Mutating a nanobody against a phage protein

Sequence of the target, a phage protein: MKIKLLTDGGYKALEGIKFPVVVDGFEYDGLEHCVGVMGSELLRIGAEDEFMYDAADLSFLVGEECEIVDE

Starting nanobody, numbered sequentially along the chain: QVQLQESGGGLVQAGGSLRLSCAASGQTFSIISMGWFRQAPGKEREFVALINLLDGSTYYADSVQGRFTISRDNAETTVYLQMNSLKPEDTAVYYCAASRSFSAVLESHYLYWGQGTQVTVSS

Here is the predicted structure of the unmutated complex.
């Protein structure tokens, strides 16, 4: 699914990225108020954390931090 | 805001056991993972264990695998660290941390931190 990130969500790894930006994201099973973005996708848009791939994901609050643009 | 409060630290003899608790309060609905880190004097803080609050999966540092167990209270956002077969090398300040990440093994994945609780293992 496509997610339009509106803010850095408070994550240090995303400081310096210009928002908004559209990324590939996913839904968490049993959790409706946020969506996840894989570390590899965050690195593609410029996240600065050399271990992001090993960590897998960050979540973003729908409405406050992101919008779902394609389901 | 999320606030984390550790408890259960103390002095124990080698081979003994302790159980640490961490209670989360405030806007806890966004927490996906909770974990424990520790820092011994003169060393960098290191990952100990995490539990994912969505599916209950757990991950452990190699140094504690088989001796420590992380668990949670389903009714509250509270996690526990059961520490068995303690060694003097386990002496450290133990920090509870909370993350909005599913697999949060790196310190940078944690947005919220407790103040720490001292664990001292005497020989």
């Amino acid at each position: 699914m496509k997610i339009k990130l509106l803010t850095d969500g408070g994550y240090k790894a995303l400081e310096g990225i210009k928002f908004p930006v559209v990324v590939d994201g996913f839904e968490y099973d049993g959790l409706e108020h946020c969506v996840g973005v894989m570390g590899s996708e965050l690195l593609r848009i410029g996240a600065e954390d050399e271990f992001m791939y090993d960590a897998a994901d960050l979540s973003f609050l729908v409405g406050e931090e992101c919008e779902i643009v394609d389901e | 805001q999320v606030q984390l409060q550790e408890s259960g630290g103390g002095l124990v003899q080698a081979g003994g056991s302790l159980r640490l608790s961490c209670a989360a309060s405030g806007q806890t609905f966004s927490i996906i993972s909770m974990g424990w880190f520790r820092q011994a004097p003169g060393k960098e803080r290191e990952f100990v264990a995490l539990i994912n609050l969505l599916d209950g999966s757990t991950y452990y540092a190699d140094s504690v695998q088989g001796r420590f167990t992380i668990s949670r209270d389903n009714a509250e956002t509270t996690v526990y660290l059961q520490m068995n077969s303690l060694k003097p090398e386990d002496t450290a300040v133990y920090y509870c941390a909370a993350s909005r990440s599913f697999s949060a093994v790196l310190e940078s994945h944690y947005l919220y931190w407790g103040q720490g609780t001292q664990v001292t293992v005497s020989s």

All structures and binding effects described here are computed predictions, not experimental measurements.

The L54I/S101E/S103G form of the binder was predicted to grip the target less tightly than the starting sequence, which stayed the parent. The binder's Leu54, in CDR2, had rested against target Tyr28 and Leu31, while Ser101 and Ser103 in CDR3 had hydrogen-bonded to target Asp57. The variant had no reliable pose. Glutamate beside an aspartate may have been repelled, but the mutations could not be separated.

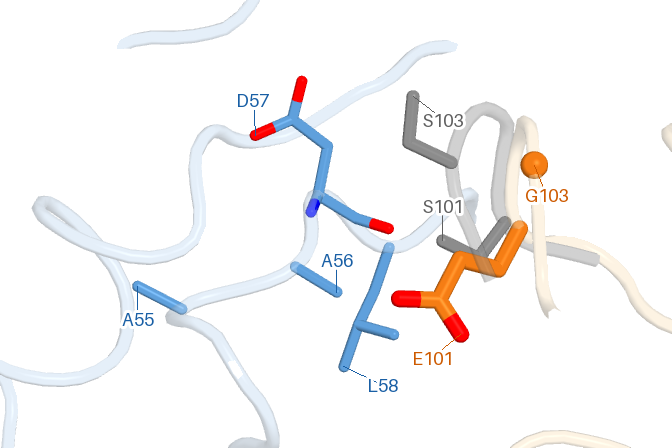
S101E and S103G near target Ala56 and Asp57, with old side chains in gray, new ones in orange and target residues in blue. These views use one predicted model apiece and draw its polar contacts as dashes; only those that persist from model to model count as bonds in the text.

With F102R, predicted binding was about the same as for the parent sequence, which was retained. The arginine in CDR3 kept the phenylalanine's contact with target Tyr28 and backbone bond to Asp57, and added contact with Phe26 and a salt bridge to Asp57. However, binder Ser101 and Ser103 each gave up a hydrogen bond to Asp57, perhaps cancelling the gain.

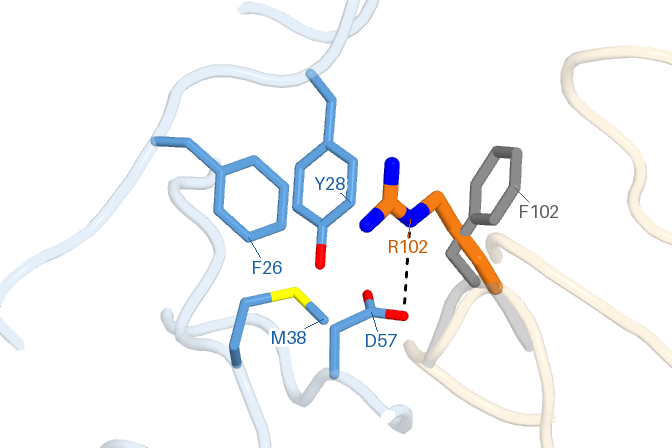
F102R with target Phe26, Tyr28 and Asp57.

With S30Q in the binder, the complex was expected to be about as stable as before, and the mutation was not kept. Ser30, in CDR1, had only grazed target Leu61. The longer glutamine lay against it, but a polar amide probably gained little from a hydrocarbon neighbor.

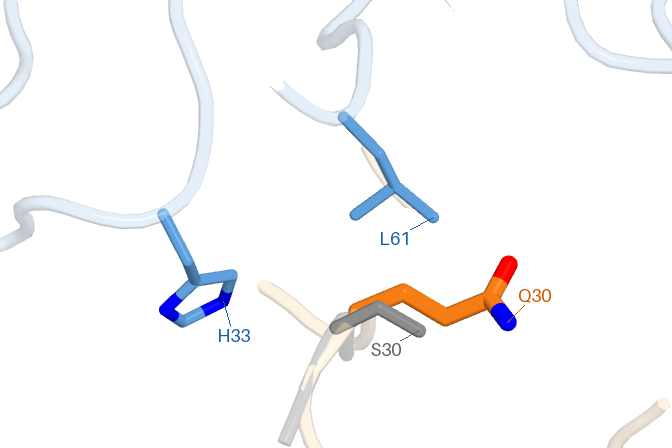
S30Q with target His33 and Leu61.

The R100E/L106G variant, modelled with the target, appeared to be a weaker binder and was discarded. In the parent's CDR3, Arg100 hydrogen-bonded to the backbone of target Gly9 and Ser59 and formed a salt bridge with Glu65, while Leu106 leaned on target Phe51. No dependable pose remained. Reversing the charge beside Glu65 and deleting a hydrophobic side chain could both have contributed.

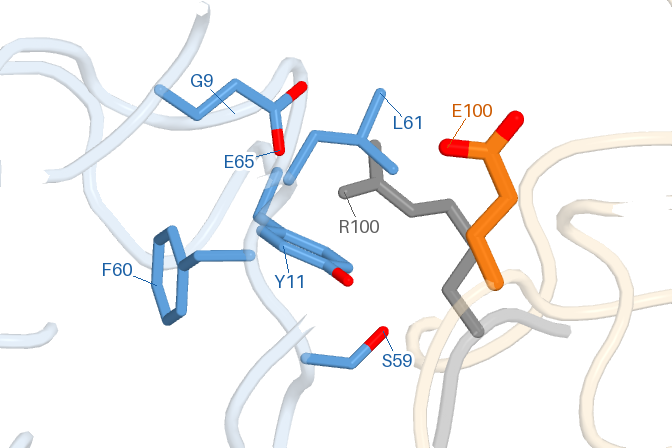
R100E, laid onto the parent's pose, with target Gly9, Ser59 and Glu65.

The S101T/S103I form was predicted to hold the target less tightly and was set aside. Both binder serines had hydrogen-bonded to target Asp57, Ser103 through its backbone, and the variant could not be placed with confidence. Threonine and isoleucine branch close to the backbone, which may have crowded this stretch of CDR3.

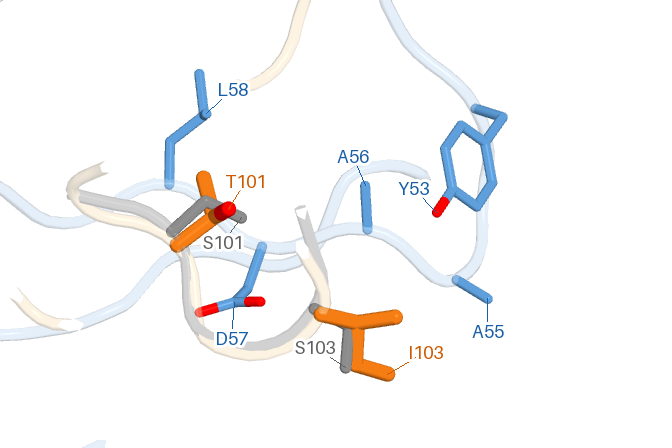
S101T and S103I with target Tyr53, Ala56 and Asp57.

With S30L, predicted binding improved, and this variant became the parent sequence. Leucine settled against target Leu61, which serine had scarcely reached, although binder Ser101 lost its hydrogen bond to the Asp57 side chain. Glutamine had also reached Leu61 without benefit, so the gain probably came from matching one hydrophobic side chain with another.

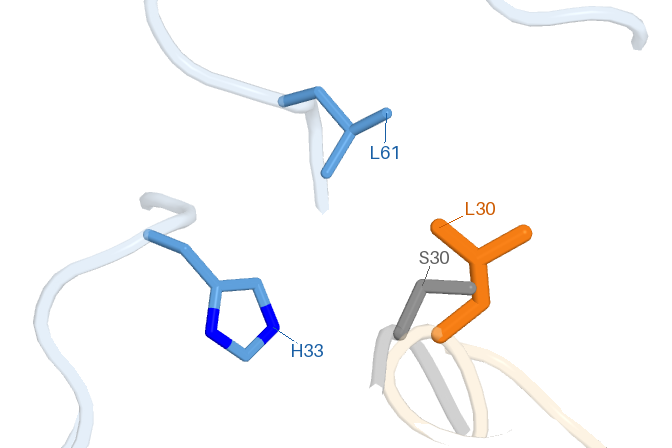
S30L with target His33 and Leu61.

If the binder acquired I32Y/F102Y/H109A, the complex was expected to be far less stable, so the S30L parent stood. Ile32 in CDR1 had nestled against target Tyr28 and Leu31, the backbone of Phe102 had bonded to target Asp57, and His109 in CDR3 had contacted target Ala56. The variant gave no trustworthy pose, possibly because a tyrosine was too bulky or the alanine too small.

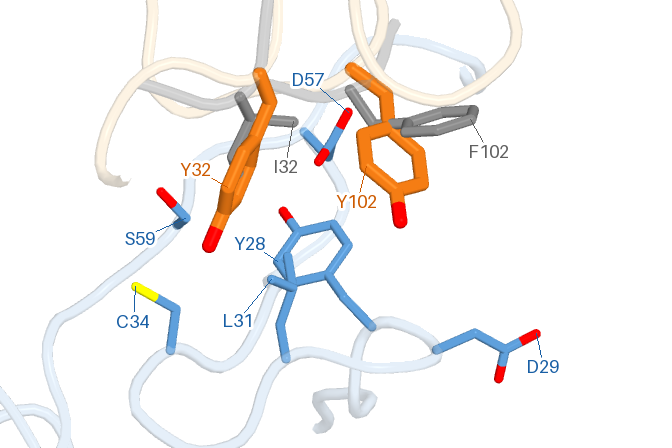
I32Y and F102Y with target Tyr28, Leu31 and Asp57.

The L111W variant seemed a weaker binder in the model and was dropped. Tryptophan at this CDR3 position lay against target Tyr11, as leucine had, and binder Ser101 regained its bond to the Asp57 side chain. These contacts did not explain the decline.

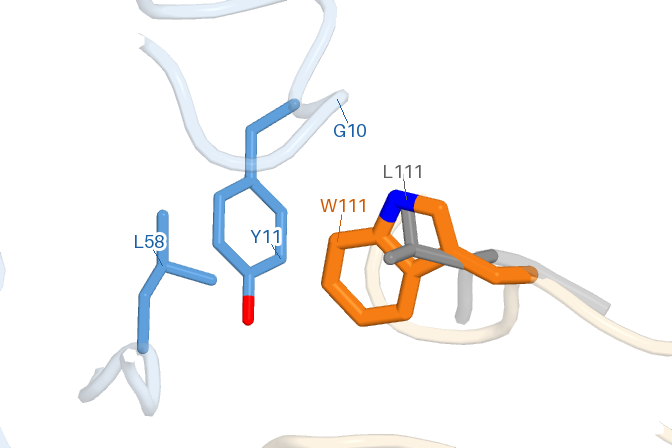
L111W with target Gly10, Tyr11 and Leu58.

The S108G form was predicted to grip the target less tightly and was not carried forward. Ser108 in CDR3 had touched target Phe51, whereas glycine made no lasting contact. A new backbone bond from binder Ser103 to target Tyr53 did not compensate, suggesting that position 108 benefited from a side chain against the aromatic ring.

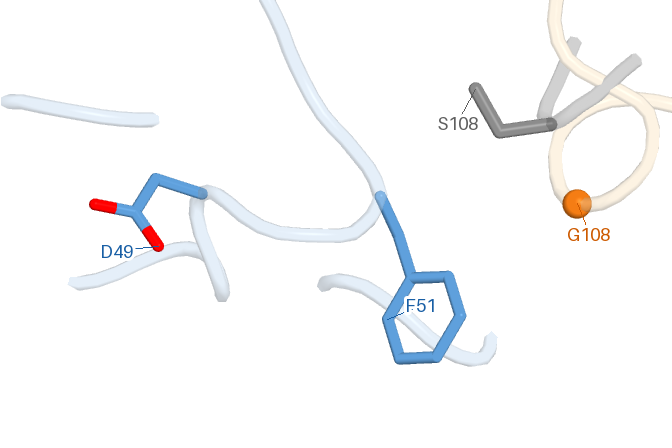
S108G with target Asp49 and Phe51.

For L106F/S108L, computed binding was essentially unchanged, and so the parent sequence stayed. The binder's Leu106 and Ser108 had both contacted target Phe51. Leu108 still did, while Phe106 lay against target Tyr53 instead, and binder Ser103 gained a hydrogen bond to Asp57. Larger hydrophobic residues fitted here, but this pair apparently just traded contacts.

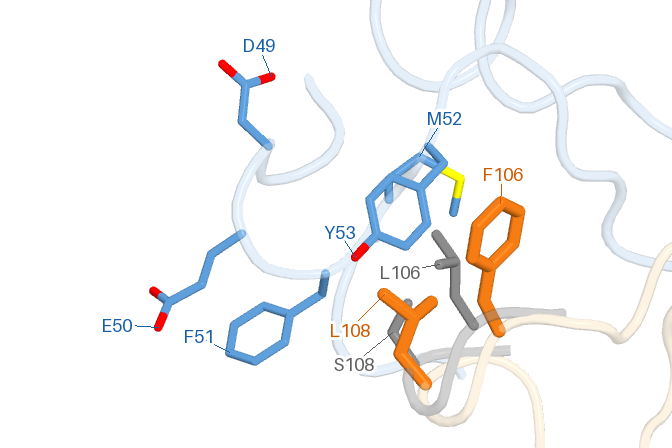
L106F and S108L with target Phe51, Met52 and Tyr53.

With R100I/S108T, the complex was expected to be much less stable, and the variant was rejected. In this parent, binder Arg100 also lay against and hydrogen-bonded to target Tyr11, besides engaging Gly9, Ser59 and Glu65, while Ser108 touched target Phe51. No credible pose emerged. Isoleucine lacks arginine's charge and side-chain hydrogen-bond donors, making it a likelier cause than the modest change to threonine.

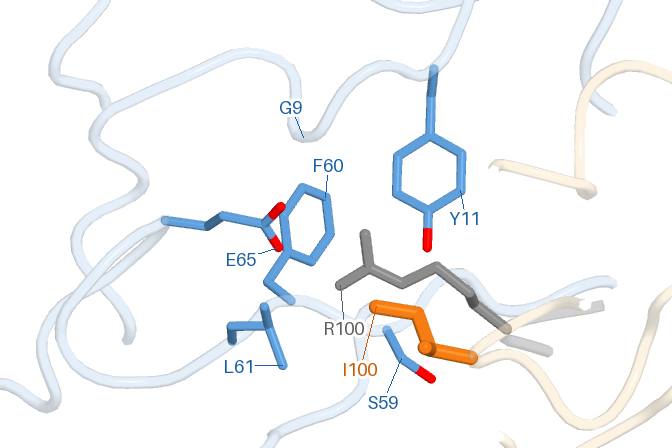
R100I with target Gly9, Tyr11, Ser59 and Glu65.

The I32Y/F102Y variant was modelled as a far weaker binder and was also discarded. There was again no reliable pose, this time with binder His109 intact, so the tyrosines sufficed for the loss. Position 102, whose backbone bonded to target Asp57, had tolerated arginine. Crowding at position 32, against target Tyr28 and Leu31, therefore seemed more plausible, though unproven.

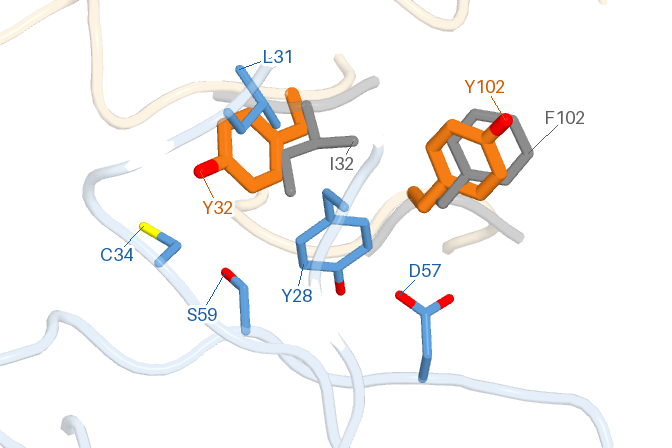
I32Y and F102Y with target Tyr28, Leu31, Cys34 and Asp57.

The L30S/I32N form was predicted to hold the target far less tightly, leaving the parent in place. It removed the binder's hydrophobic side chains facing target Leu61, Tyr28 and Leu31, and its pose was uncertain. The starting design had docked with Ser30, which pointed to polar Asn32 as a poor partner for Tyr28 and Leu31.

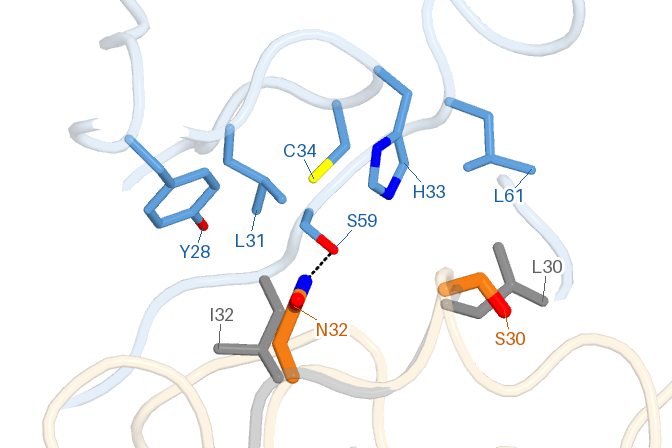
L30S and I32N with target Tyr28, Leu31 and Leu61.

With I32L/R100F, predicted binding deteriorated sharply, and neither mutation was kept. The variant had no well-defined pose. Leucine preserved the hydrophobic character that binder Ile32 had offered target Tyr28 and Leu31, though not its shape. Phenylalanine could not replace Arg100's salt bridge to target Glu65 or its side-chain hydrogen bonds, probably the larger loss.

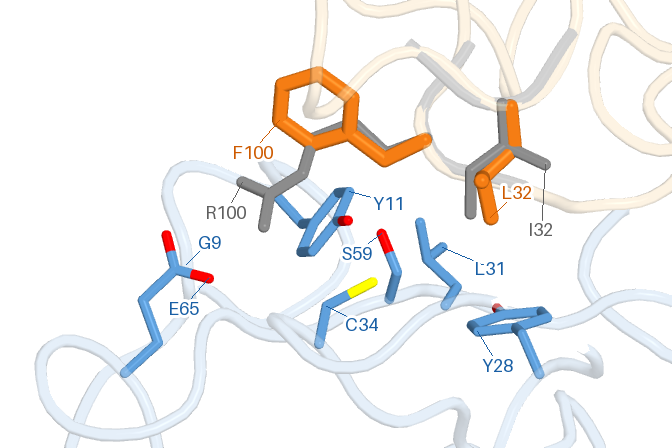
I32L and R100F, laid onto the parent's pose, with target Tyr11, Tyr28, Leu31 and Glu65.

Given R100H/S101H/H109Y, the complex was expected to be far less stable, and the parent was retained. The binder's Arg100 had reached target Glu65, Ser101 had sat against Asp57 and bonded to its backbone, and His109 had touched Ala56. No convincing pose was found. Histidine is shorter than arginine and mostly uncharged, so it was probably a poor substitute, although the other rings may also have interfered.

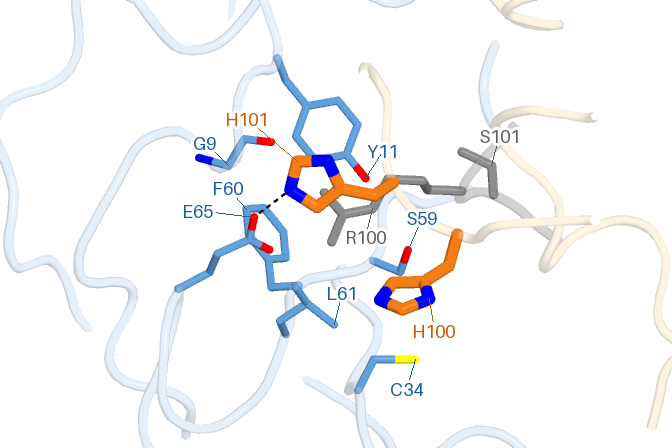
R100H and S101H with target Gly9, Tyr11, Ser59 and Glu65.

The F102P/S108Y/L111P variant appeared a much weaker binder in the model and was abandoned. The binder's Phe102, Ser108 and Leu111 had met target Asp57, Phe51 and Tyr11, respectively, and the variant could not be placed reliably. Proline has no backbone hydrogen to donate and restricts loop shape, so the prolines may have distorted CDR3.

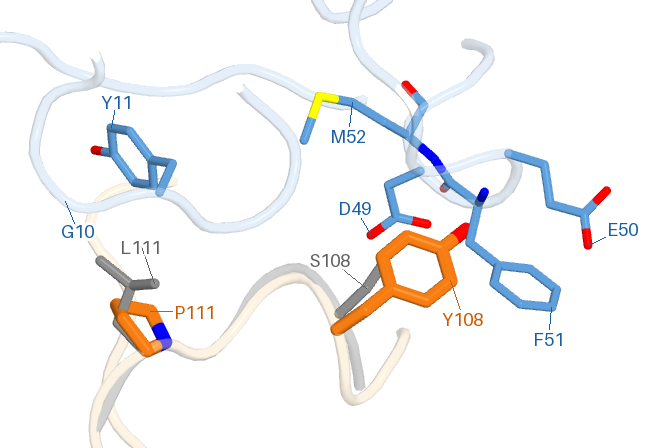
S108Y and L111P, laid onto the parent's pose, with target Tyr11 and Phe51.

The R100Y/S101V form was predicted to grip the target far less tightly and was not adopted. Its pose was again unresolved. Tyrosine could not supply the positive charge that binder Arg100 had presented to target Glu65, and valine lacked the hydroxyl with which Ser101 had bonded to the backbone of target Asp57. Either loss could have mattered.

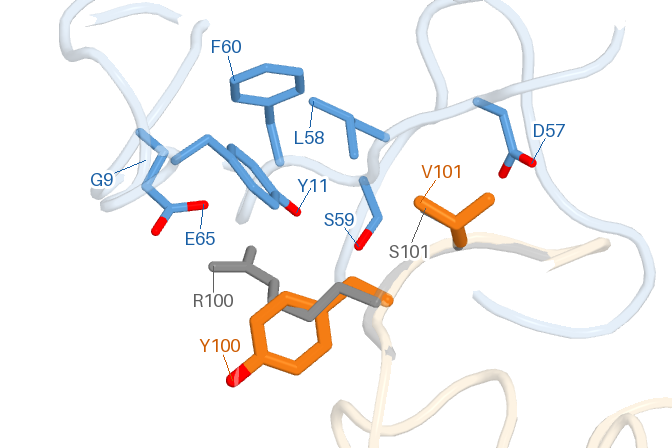
R100Y and S101V, laid onto the parent's pose, with target Tyr11, Asp57 and Glu65.

With S108I/H109L, predicted binding improved, and both mutations joined S30L in the new parent sequence. The binder's Ile108 kept serine's contact with target Phe51, Leu109 kept histidine's contact with target Ala56, and both now also pressed against target Tyr53. Nonpolar side chains probably covered this aromatic surface better than the polar originals, though neither was tested alone.

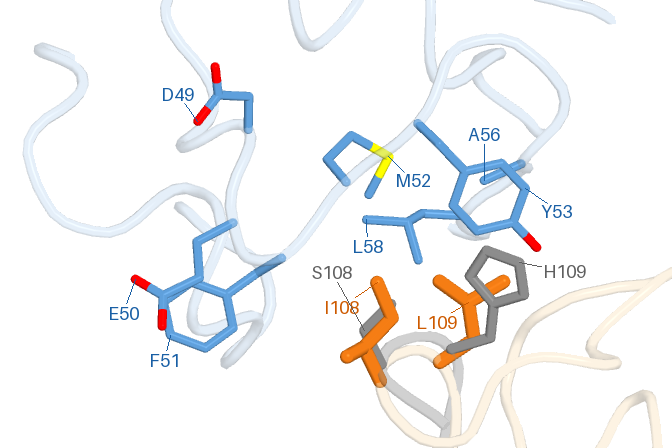
S108I and H109L with target Phe51, Tyr53 and Ala56.

With S103H/V105F/L106R added to CDR3, the complex was expected to be more stable, and all three were kept. His103 retained serine's backbone bond to target Asp57 and added one to target Tyr53. Phe105 just brushed Tyr53, where valine had made no steady contact, and Arg106 lay against that ring as Leu106 had in the parent. Binder Ile108 also reached target Met52. The loop may have seated more closely, but no single mutation could be credited.

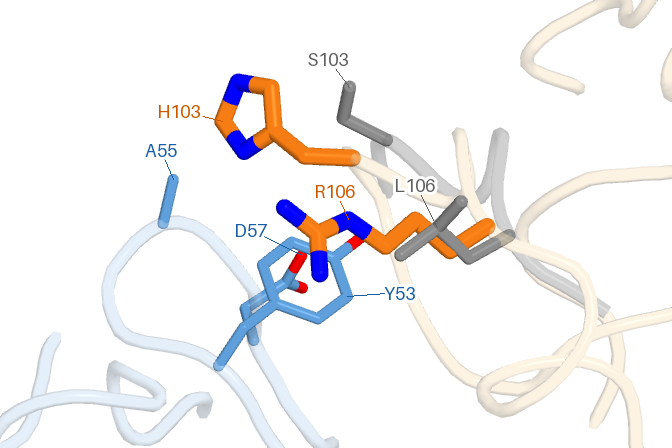
S103H and L106R with target Tyr53, Ala55 and Asp57.

This variant, S30L/S103H/V105F/L106R/S108I/H109L, was the best overall, with a confidently modelled interface and far better predicted binding than the starting nanobody.

Final sequence: QVQLQESGGGLVQAGGSLRLSCAASGQTFLIISMGWFRQAPGKEREFVALINLLDGSTYYADSVQGRFTISRDNAETTVYLQMNSLKPEDTAVYYCAASRSFHAFREILYLYWGQGTQVTVSS

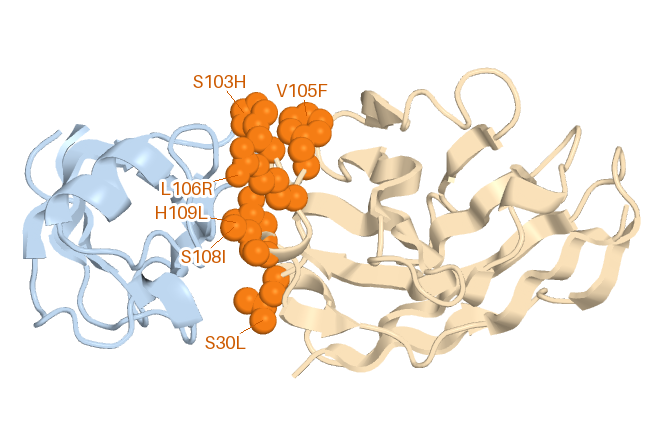
The whole final complex, with the target in pale blue, the binder in pale orange and the side chains that differ from the start as orange spheres.

For this target, the predictions favored keeping arginine at binder position 100, where it engaged target Gly9, Tyr11, Ser59 and Glu65. Every variant that replaced it lost its pose, although each carried other mutations too. The same caveat applied to small, polar Ser101 beside target Asp57 and to Ile32 against target Tyr28 and Leu31. Binder positions 102 and 103 held Asp57 through their backbones and accepted some different side chains, while Phe29 held target His33 and Leu54 met Tyr28 and Leu31 in both the starting and final designs.

The predictions also favored aliphatic side chains against the target's hydrophobic surfaces: leucine at binder position 30 for Leu61, and isoleucine at 108 together with leucine at 109 for Phe51, Tyr53 and Ala56. The combination of His103, Phe105 and Arg106 near target Tyr53 gave a further computed gain. The models argued against glycine at 108 and tryptophan in place of Leu111 and, less directly, against tyrosine or asparagine at 32, larger residues at 101 and prolines in CDR3.